Variants of a minibinder against a Corynebacterium AMIN-like domain-containing protein

The target was an AMIN-like domain-containing protein from Corynebacterium.

Target sequence: MEPAKGSELRVIEARIGQHHGFDRLVIELSGHGRPGWTLKTTKQPFADGSGFPVEYSGKTALVVALHYISMPQRLRDGSFYDPPLRGNANGNAIQSVKDQGAFEAVHQYVLGLRDENPRYKINYLQSPPRVVIDVEKS

Starting binder sequence: GVKFPGDDSPIDVDIYDENNNFIESVAVRSESHFKALLEEFDDGKYKAVFKDKKGDVLETYEVEVNN

The predicted pose of the binder on its target:
């Protein structure tokens, strides 16, 4: 998905839900516009910034890269805002979630998935901006 | 009704399906924000448990989603 021109978005939180038939990750954004994204499965995910392997639970990882994301808000103490992750990832389809943060305008999440060949989809909602990733329970 | 302190002080709301299965916990900043978050859910009946910062129940609502 290509980002919308003129977007100004930041990740403010993520939350995990166990729905009937699927597990869901919602990434809520602040600002205006629409992010770009890429999704890929891999057994060997790497953090964009450090280049180190990312540990995950399950048989494969889903790497969610959100594009055109502004750097996190700098806090008064000089650190950067760290979006919270709400809920538990110990459901059926999603086994782990790692927030790898932003690097060069890309915010990366790594989801550990139970199934080796998972079925998943991504949707985008507005008001407020939200990226919604559903992973089917097999 | 529940009063929202402001955008920087969201209220935690636990969402259950009609069979009392826990679905997720959401951070709600206003009544309009809550209504927007409900659009994420399939049509049906849900229980929404609003909690204070200590985790104590403030209010419990039965909510019907019709998208």
């Amino acid at each position: 998905m290509e980002p919308a021109k003129g977007s100004e978005l930041r990740v403010i939180e993520a939350r995990i839900g166990q729905h009937h038939g699927f597990d869901r990750l919602v990434i809520e954004l602040s600002g205006h516009g629409r992010p770009g994204w890429t999704l890929k499965t891999t057994k060997q995910p790497f953090a964009d910034g450090s280049g180190f392997p990312v540990e995950y639970s399950g048989k494969t990882a889903l790497v969610v890269a959100l594009h055109y994301i502004s750097m996190p808000q700098r806090l008064r103490d000089g650190s950067f805002y760290d979006p919270p992750l709400r809920g538990n990832a110990n459901g059926n389809a999603i086994q782990s979630v790692k927030d790898q943060g932003a690097f060069e305008a890309v915010h990366q999440y790594v989801l550990g998935l139970r199934d080796e060949n998972p079925r998943y989809k991504i949707n985008y909602l507005q008001s407020p901006p939200r990226v919604v990733i559903d992973v089917e329970k097999s | 009704g529940v009063k929202f302190p402001g955008d920087d002080s969201p209220i935690d709301v636990d969402i259950y399906d009609e069979n009392n299965n826990f679905i997720e916990s959401v951070a709600v900043r206003s009544e309009s924000h809550f209504k927007a978050l409900l659009e994420e859910f399939d049509d049906g009946k849900y229980k929404a448990v609003f909690k204070d910062k200590k985790g104590d129940v403030l209010e419990t609502y039965e909510v019907e989603v019709n998208n």

All structures and binding outcomes described here were predicted by computation, and none rests on a measured affinity.

The first mutant carried A27→R in the binder's second strand, where the alanine had rested against target R86. Predicted binding was unchanged. The arginine also lay against R86, bringing two positive charges together, and binder D12 lost its salt bridge to that residue. These contacts did not explain why there was no clear cost. The starting design remained the template, the best design so far and the one on which the next change was made.

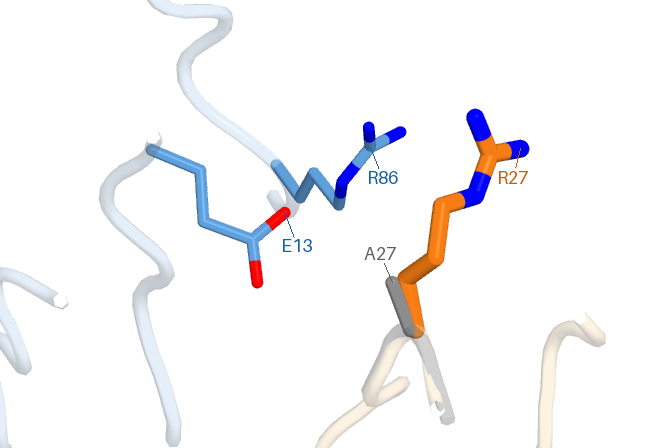
Binder change A27→R beside target E13 and R86, with the old side chain in gray, the new one in orange and target residues in blue. Only one of the repeated predictions is pictured each time, with dashes for its possible hydrogen bonds; a bond that most other predictions lack is treated as absent in the text.

I23→E altered a second-strand residue whose backbone had hydrogen-bonded to that of target Q18 while its side chain lay against target H19. Predicted binding was greatly reduced, and the mutant could not be placed reliably on the target. Glutamate can make the same backbone bond, so the likelier cause was the exchange of a branched, nonpolar side chain, well suited to a strand, for a charged one that prefers water.

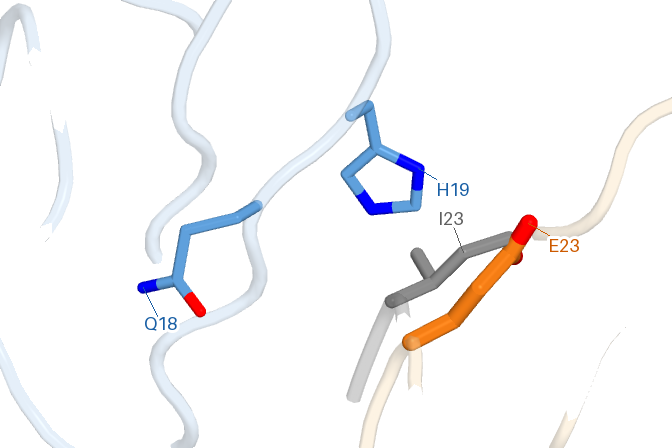
Binder change I23→E with target Q18 and H19.

E24→A shortened the neighboring glutamate, which had formed a salt bridge with target R15, touched G17 and hydrogen-bonded to H19. The result was a large predicted loss. No dependable model of the complex emerged, probably because a methyl group offered neither the reach nor the polar atoms to engage R15 and H19.

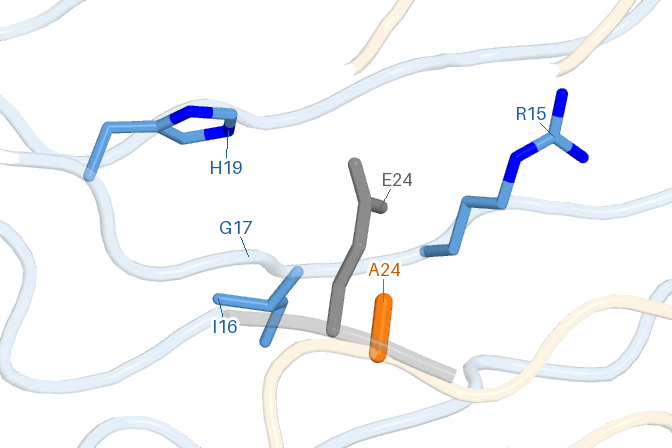
Binder change E24→A with target R15, I16, G17 and H19.

In the loop after the binder's first helix, F41→S replaced a phenylalanine that had leaned on target H19. This mutant came out far behind in the prediction, with no convincing binding arrangement. An aromatic ring offers a histidine a broad surface to pack against, and the small, polar serine presumably could not supply one.

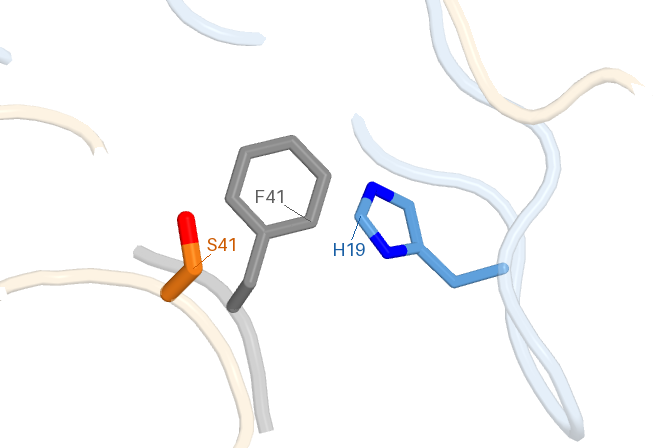
Binder change F41→S near target H19, with the mutant laid onto the earlier design's pose.

V26→A trimmed a valine in the binder's second strand that had been in contact with target R15. Predicted binding was improved. The alanine still touched R15, while binder E24 lost its contact with target G17 and binder R29 lost its salt bridges to target E13 and E28. Those losses did not account for a gain, though a smaller side chain may have left more room for the long arginine. This mutant became the template.

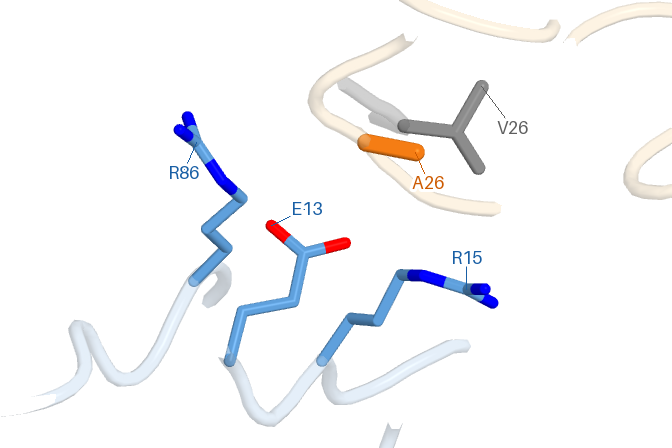
Binder change V26→A with target E13, R15 and R86.

E24→Y and E40→R were made together. Binder E24 had paired with target R15 and hydrogen-bonded to H19, while E40, in the first helix, had formed salt bridges with target R15 and R130 and a backbone hydrogen bond to target R24. The double mutant was a much poorer predicted binder. It sat on the target differently, with Y24 against target L75 and Y81. Binder R40 touched target L75, formed a salt bridge with D77 and hydrogen-bonded to S79 and the backbone of R76. Removing two acids and adding a base probably made the arginine-rich site unfavorable, but the share of each change could not be separated.

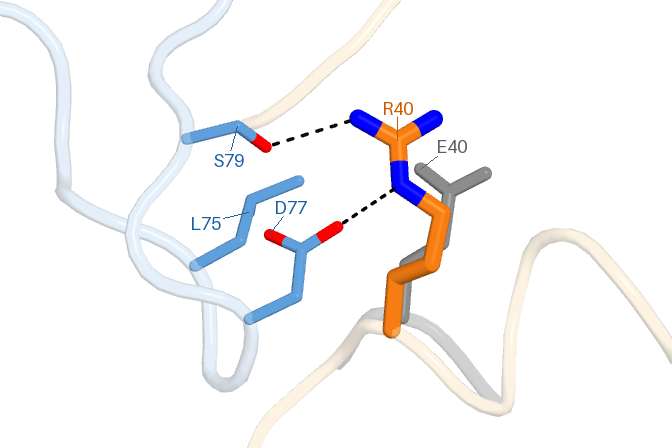
Binder change E40→R with target L75, D77 and S79, the old binder laid onto the new pose.

S9→F put a large aromatic group at a binder loop position that had made no lasting contact with the target. The mutant underperformed in silico. The phenylalanine found no regular partner either, and although binder R29 regained its salt bridge to target E28, the contacts left the loss unexplained. The loop may simply have been better suited to a small, polar residue.

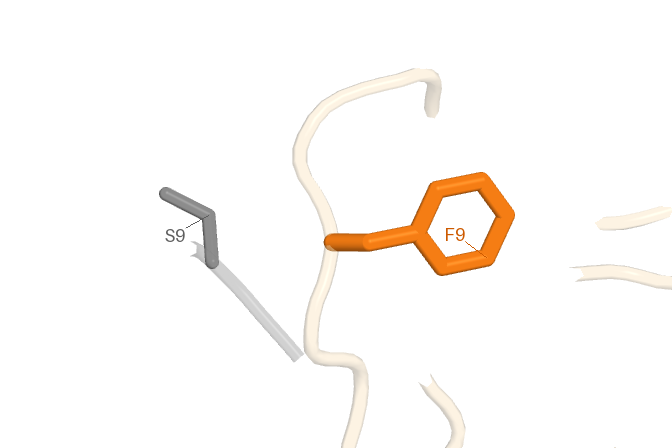
Binder change S9→F, with no target residue close enough to be drawn.

I23→V removed one carbon from the binder residue that shared a backbone hydrogen bond with target Q18 and touched H19. It came out about level with the template in the prediction. Valine kept both interactions, and binder E24 gained packing against target R15 and G17. Branched and nonpolar like isoleucine, it apparently provided what glutamate had not. The template kept I23.

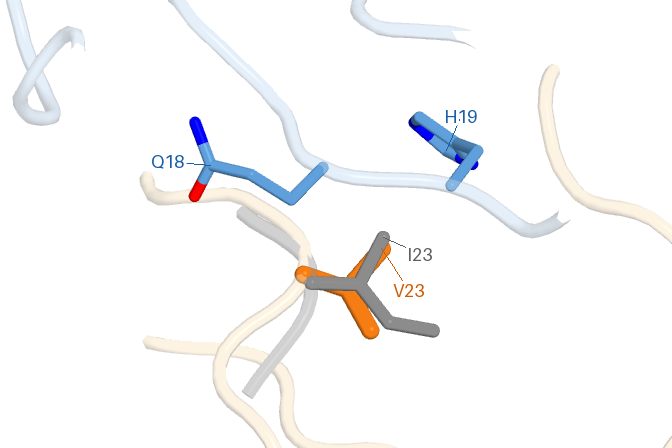
Binder change I23→V with target Q18 and H19.

A27→L enlarged an alanine that, in this template, had only grazed target E13 and R86. Predicted binding was reduced. Leucine made fuller contact with both, but may have shielded their charges from water without offering a polar partner. That would fit the earlier tolerance of arginine, which is long but flexible and polar, although arginine was tried on a different template.

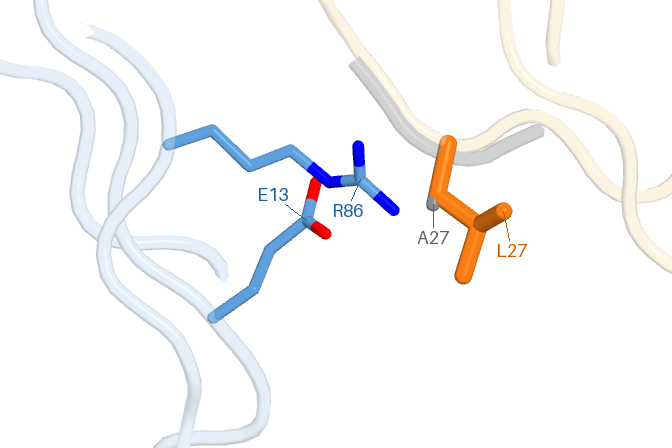
Binder change A27→L with target E13 and R86.

A26→F placed a ring where the binder's alanine had sat against target R15. A large predicted loss followed. The phenylalanine still touched R15, and there was new packing of binder E24 on target R15 and G17 and of binder L37 on target R130, so added contact did not mean a better design. With alanine ahead of valine and phenylalanine far behind alanine, the likely reading was that bulk here crowded R15.

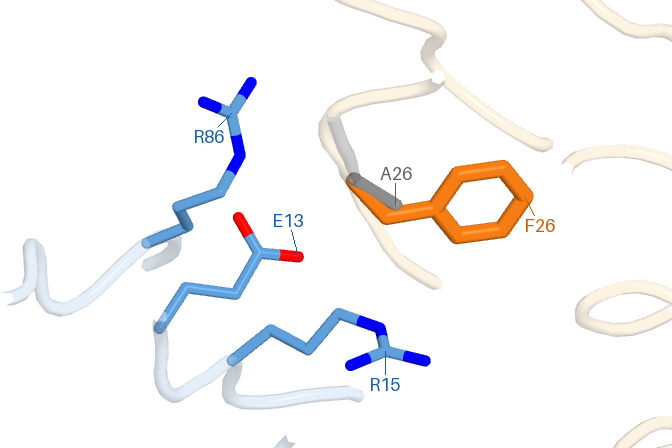
Binder change A26→F with target E13, R15 and R86.

F22→R changed a loop residue just before the binder's second strand, one that had only brushed target Q18. The mutant fell far behind in the prediction and had no well-defined position on the target. So faint a contact could hardly explain this. The phenylalanine may have supported the binder's own structure near I23, or an added positive charge may have been unwelcome near a basic surface.

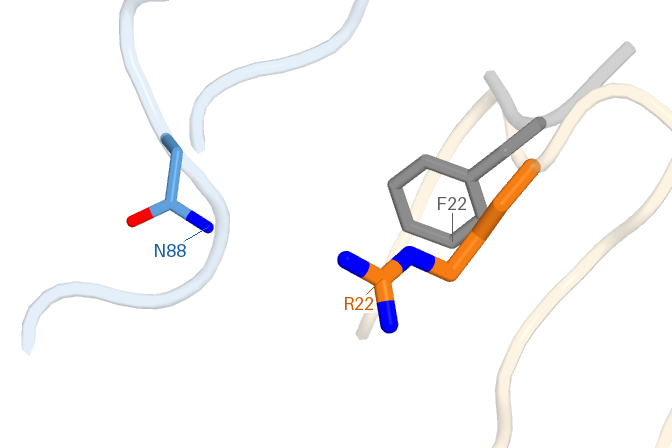
Binder change F22→R with target N88.

Y61→K lay in the binder's fourth strand, where the tyrosine had not consistently touched the target. The mutant was a better predicted binder. Lysine made no regular target contact either, and the only difference at the interface was that binder E24 again touched target G17. Any benefit was probably indirect, and the contacts did not reveal its source. Y61→K joined V26→A in the template.

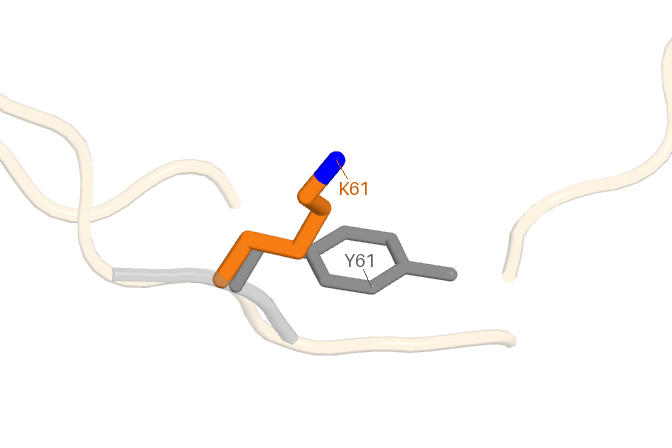
Binder change Y61→K, with no target residue near enough to show.

In the binder's first strand, I15→M replaced another residue with no persistent target contact. Predicted binding stayed about the same. Methionine likewise did not engage the target, and binder E24 slipped away from target G17. One nonpolar side chain seemed to stand in adequately for another of similar size, and the template was left as it was.

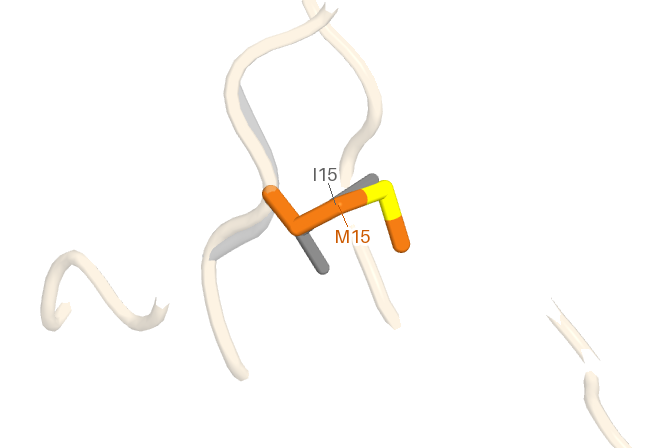
Binder change I15→M, with no target residue in drawing range.

F22→T was combined with A27→Y. In the template, binder F22 had lightly touched target Q18, and the backbone of A27 had hydrogen-bonded to target E13. The pair underperformed badly in silico and yielded no trustworthy complex. Either change could have been responsible, since replacing F22 and putting leucine at position 27 had each brought a predicted loss before.

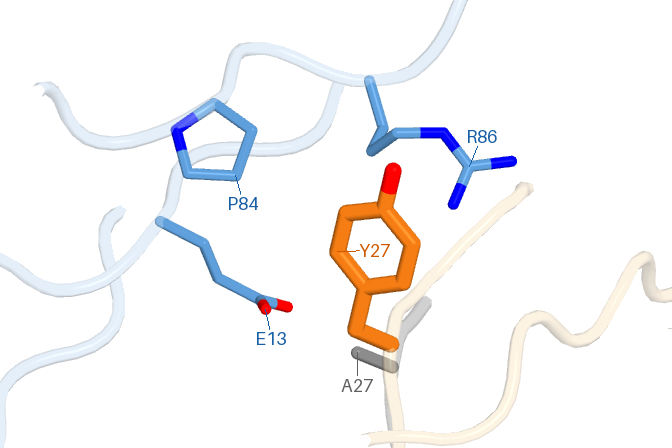
Binder change A27→Y with target E13, P84 and R86.

Another mutant paired L37→F with F41→I. Binder L37, in the first helix, had made only glancing contact with target R15 and R130, whereas F41 had rested on target H19. This was a poorer predicted binder. F37 settled against R15, but I41 scarcely reached H19, and binder E40 now touched target V26 and lay near the like charge of target E28. Weaker packing on H19 and repulsion between the acids were both plausible causes, and neither change was tested alone.

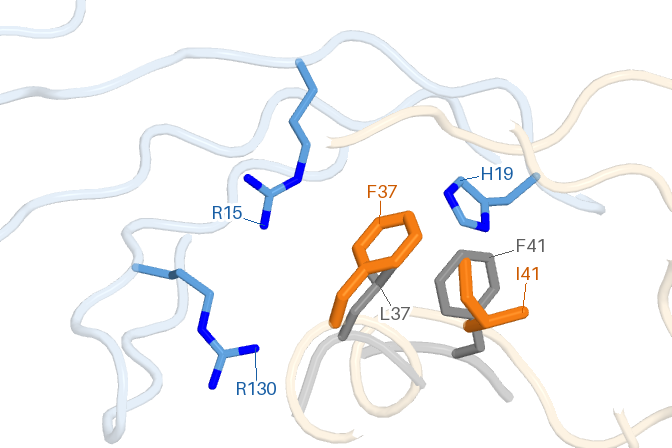
Binder changes L37→F and F41→I with target R15, H19 and R130.

E24→R reversed the charge of the binder residue that had packed against target R15 and G17, with a salt bridge to R15 and a hydrogen bond to H19. Predicted binding was reduced. Arginine still touched R15 and bonded to H19, but the salt bridge was gone, as were the contacts of binder I23 with target Q18 and H19 and of binder F41 with H19. In exchange, binder L37 met target R15, binder E40 met target V26, and binder E39 paired with target R130. The site appeared to prefer an acid here, though a long polar side chain may have preserved more than alanine had.

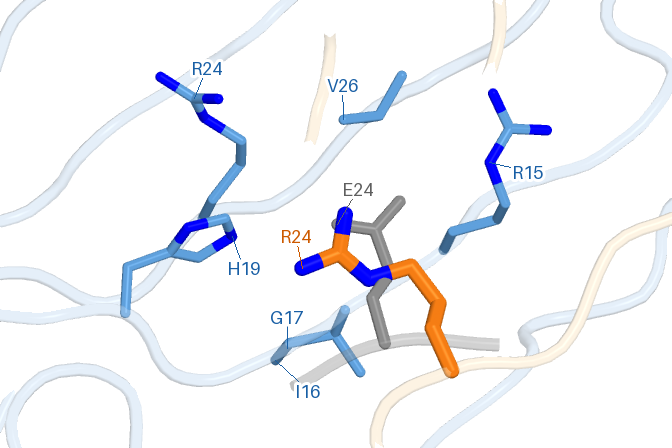
Binder change E24→R with target R15, I16, G17, H19, R24 and V26.

I23→P introduced proline where the binder's isoleucine had bonded backbone to backbone with target Q18 and lain against H19. The predicted loss was large. Proline held no stable contact with the target, binder E24 lost its bonds to target R15 and H19, and binder F41 left H19. New contacts from binder S25, E39 and E40, to target R86, R130 and V26 respectively, did not compensate. Proline lacks a backbone amide hydrogen and fits strands poorly, so it probably broke the pairing with Q18 and displaced its neighbors.

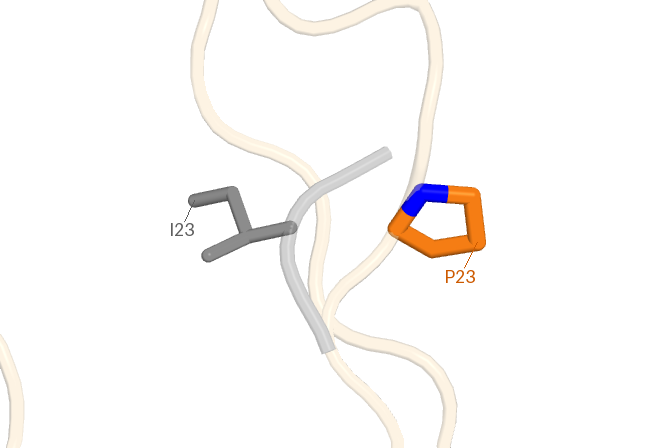
Binder change I23→P, with the old binder laid onto the new pose and no target residue close enough to be drawn.

I15→M and F41→Y were introduced together. Binder I15 had lacked any regular target contact, and F41 had lain against target H19. The mutant came out ahead in the prediction. M15 remained out of the interface and Y41 kept a ring on H19. Binder S25 gained backbone and side-chain hydrogen bonds to target R86, while binder E24 lost its contacts with target G17 and H19, and binder A26 no longer packed against target R15. Because I15→M alone had made no clear difference on the same template, the gain probably came from F41→Y, by itself or in concert with the methionine. No hydrogen bond from the tyrosine to the target appeared that would explain it. Both changes were kept.

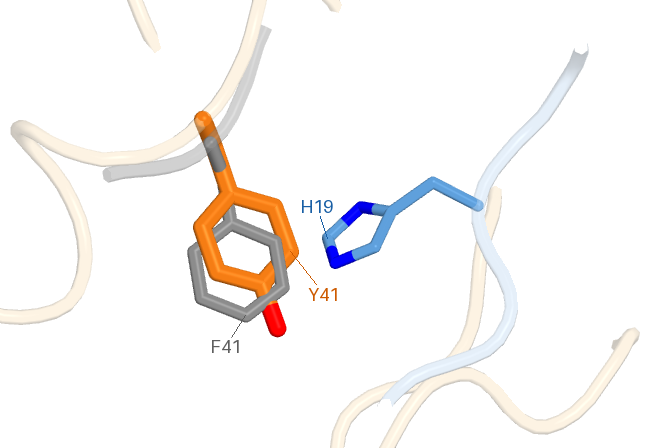
Binder change F41→Y with target H19.

That mutant was the best design overall. It carried I15→M, V26→A, F41→Y and Y61→K, far outperformed the starting design in silico, and had a confidently modelled interface.

Final binder sequence: GVKFPGDDSPIDVDMYDENNNFIESAAVRSESHFKALLEEYDDGKYKAVFKDKKGDVLETKEVEVNN

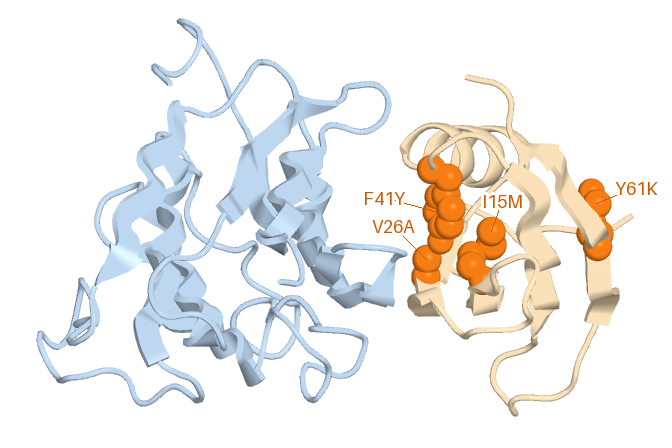
The whole final complex, with the target in pale blue, the binder in pale orange and the side chains that differ from the start as orange spheres.

Taken together, the predictions favored a binder that met the target's arginines with acids. In the final design, binder E24 formed a salt bridge with target R15, binder E40 with target R15 and R130, and binder D12 with target R86. The evidence was strongest for E24, since E40 was changed only in a double mutant and the D12 bridge was once lost without predicted cost. Hydrogen bonds ran from binder S25 to target R86, from binder H33 to target E28, and from the backbones of binder A36 and E40 to target R130 and R24, with H33 also resting on target P128. The side-chain preferences of S25, H33 and A36 went untested.

Around target Q18 and H19, the predictions favored isoleucine or valine at binder position 23, with a backbone free to pair with Q18, and an aromatic ring at position 41, tyrosine in the best design. They also favored a small residue at position 26, alanine at 27 and, away from the main contacts, serine at 9, phenylalanine at 22 and lysine at 61. They disfavored proline or glutamate at 23, loss of the acid at 24, bulky hydrophobic side chains at 26 or 27, and removal of the ring at 22 or 41.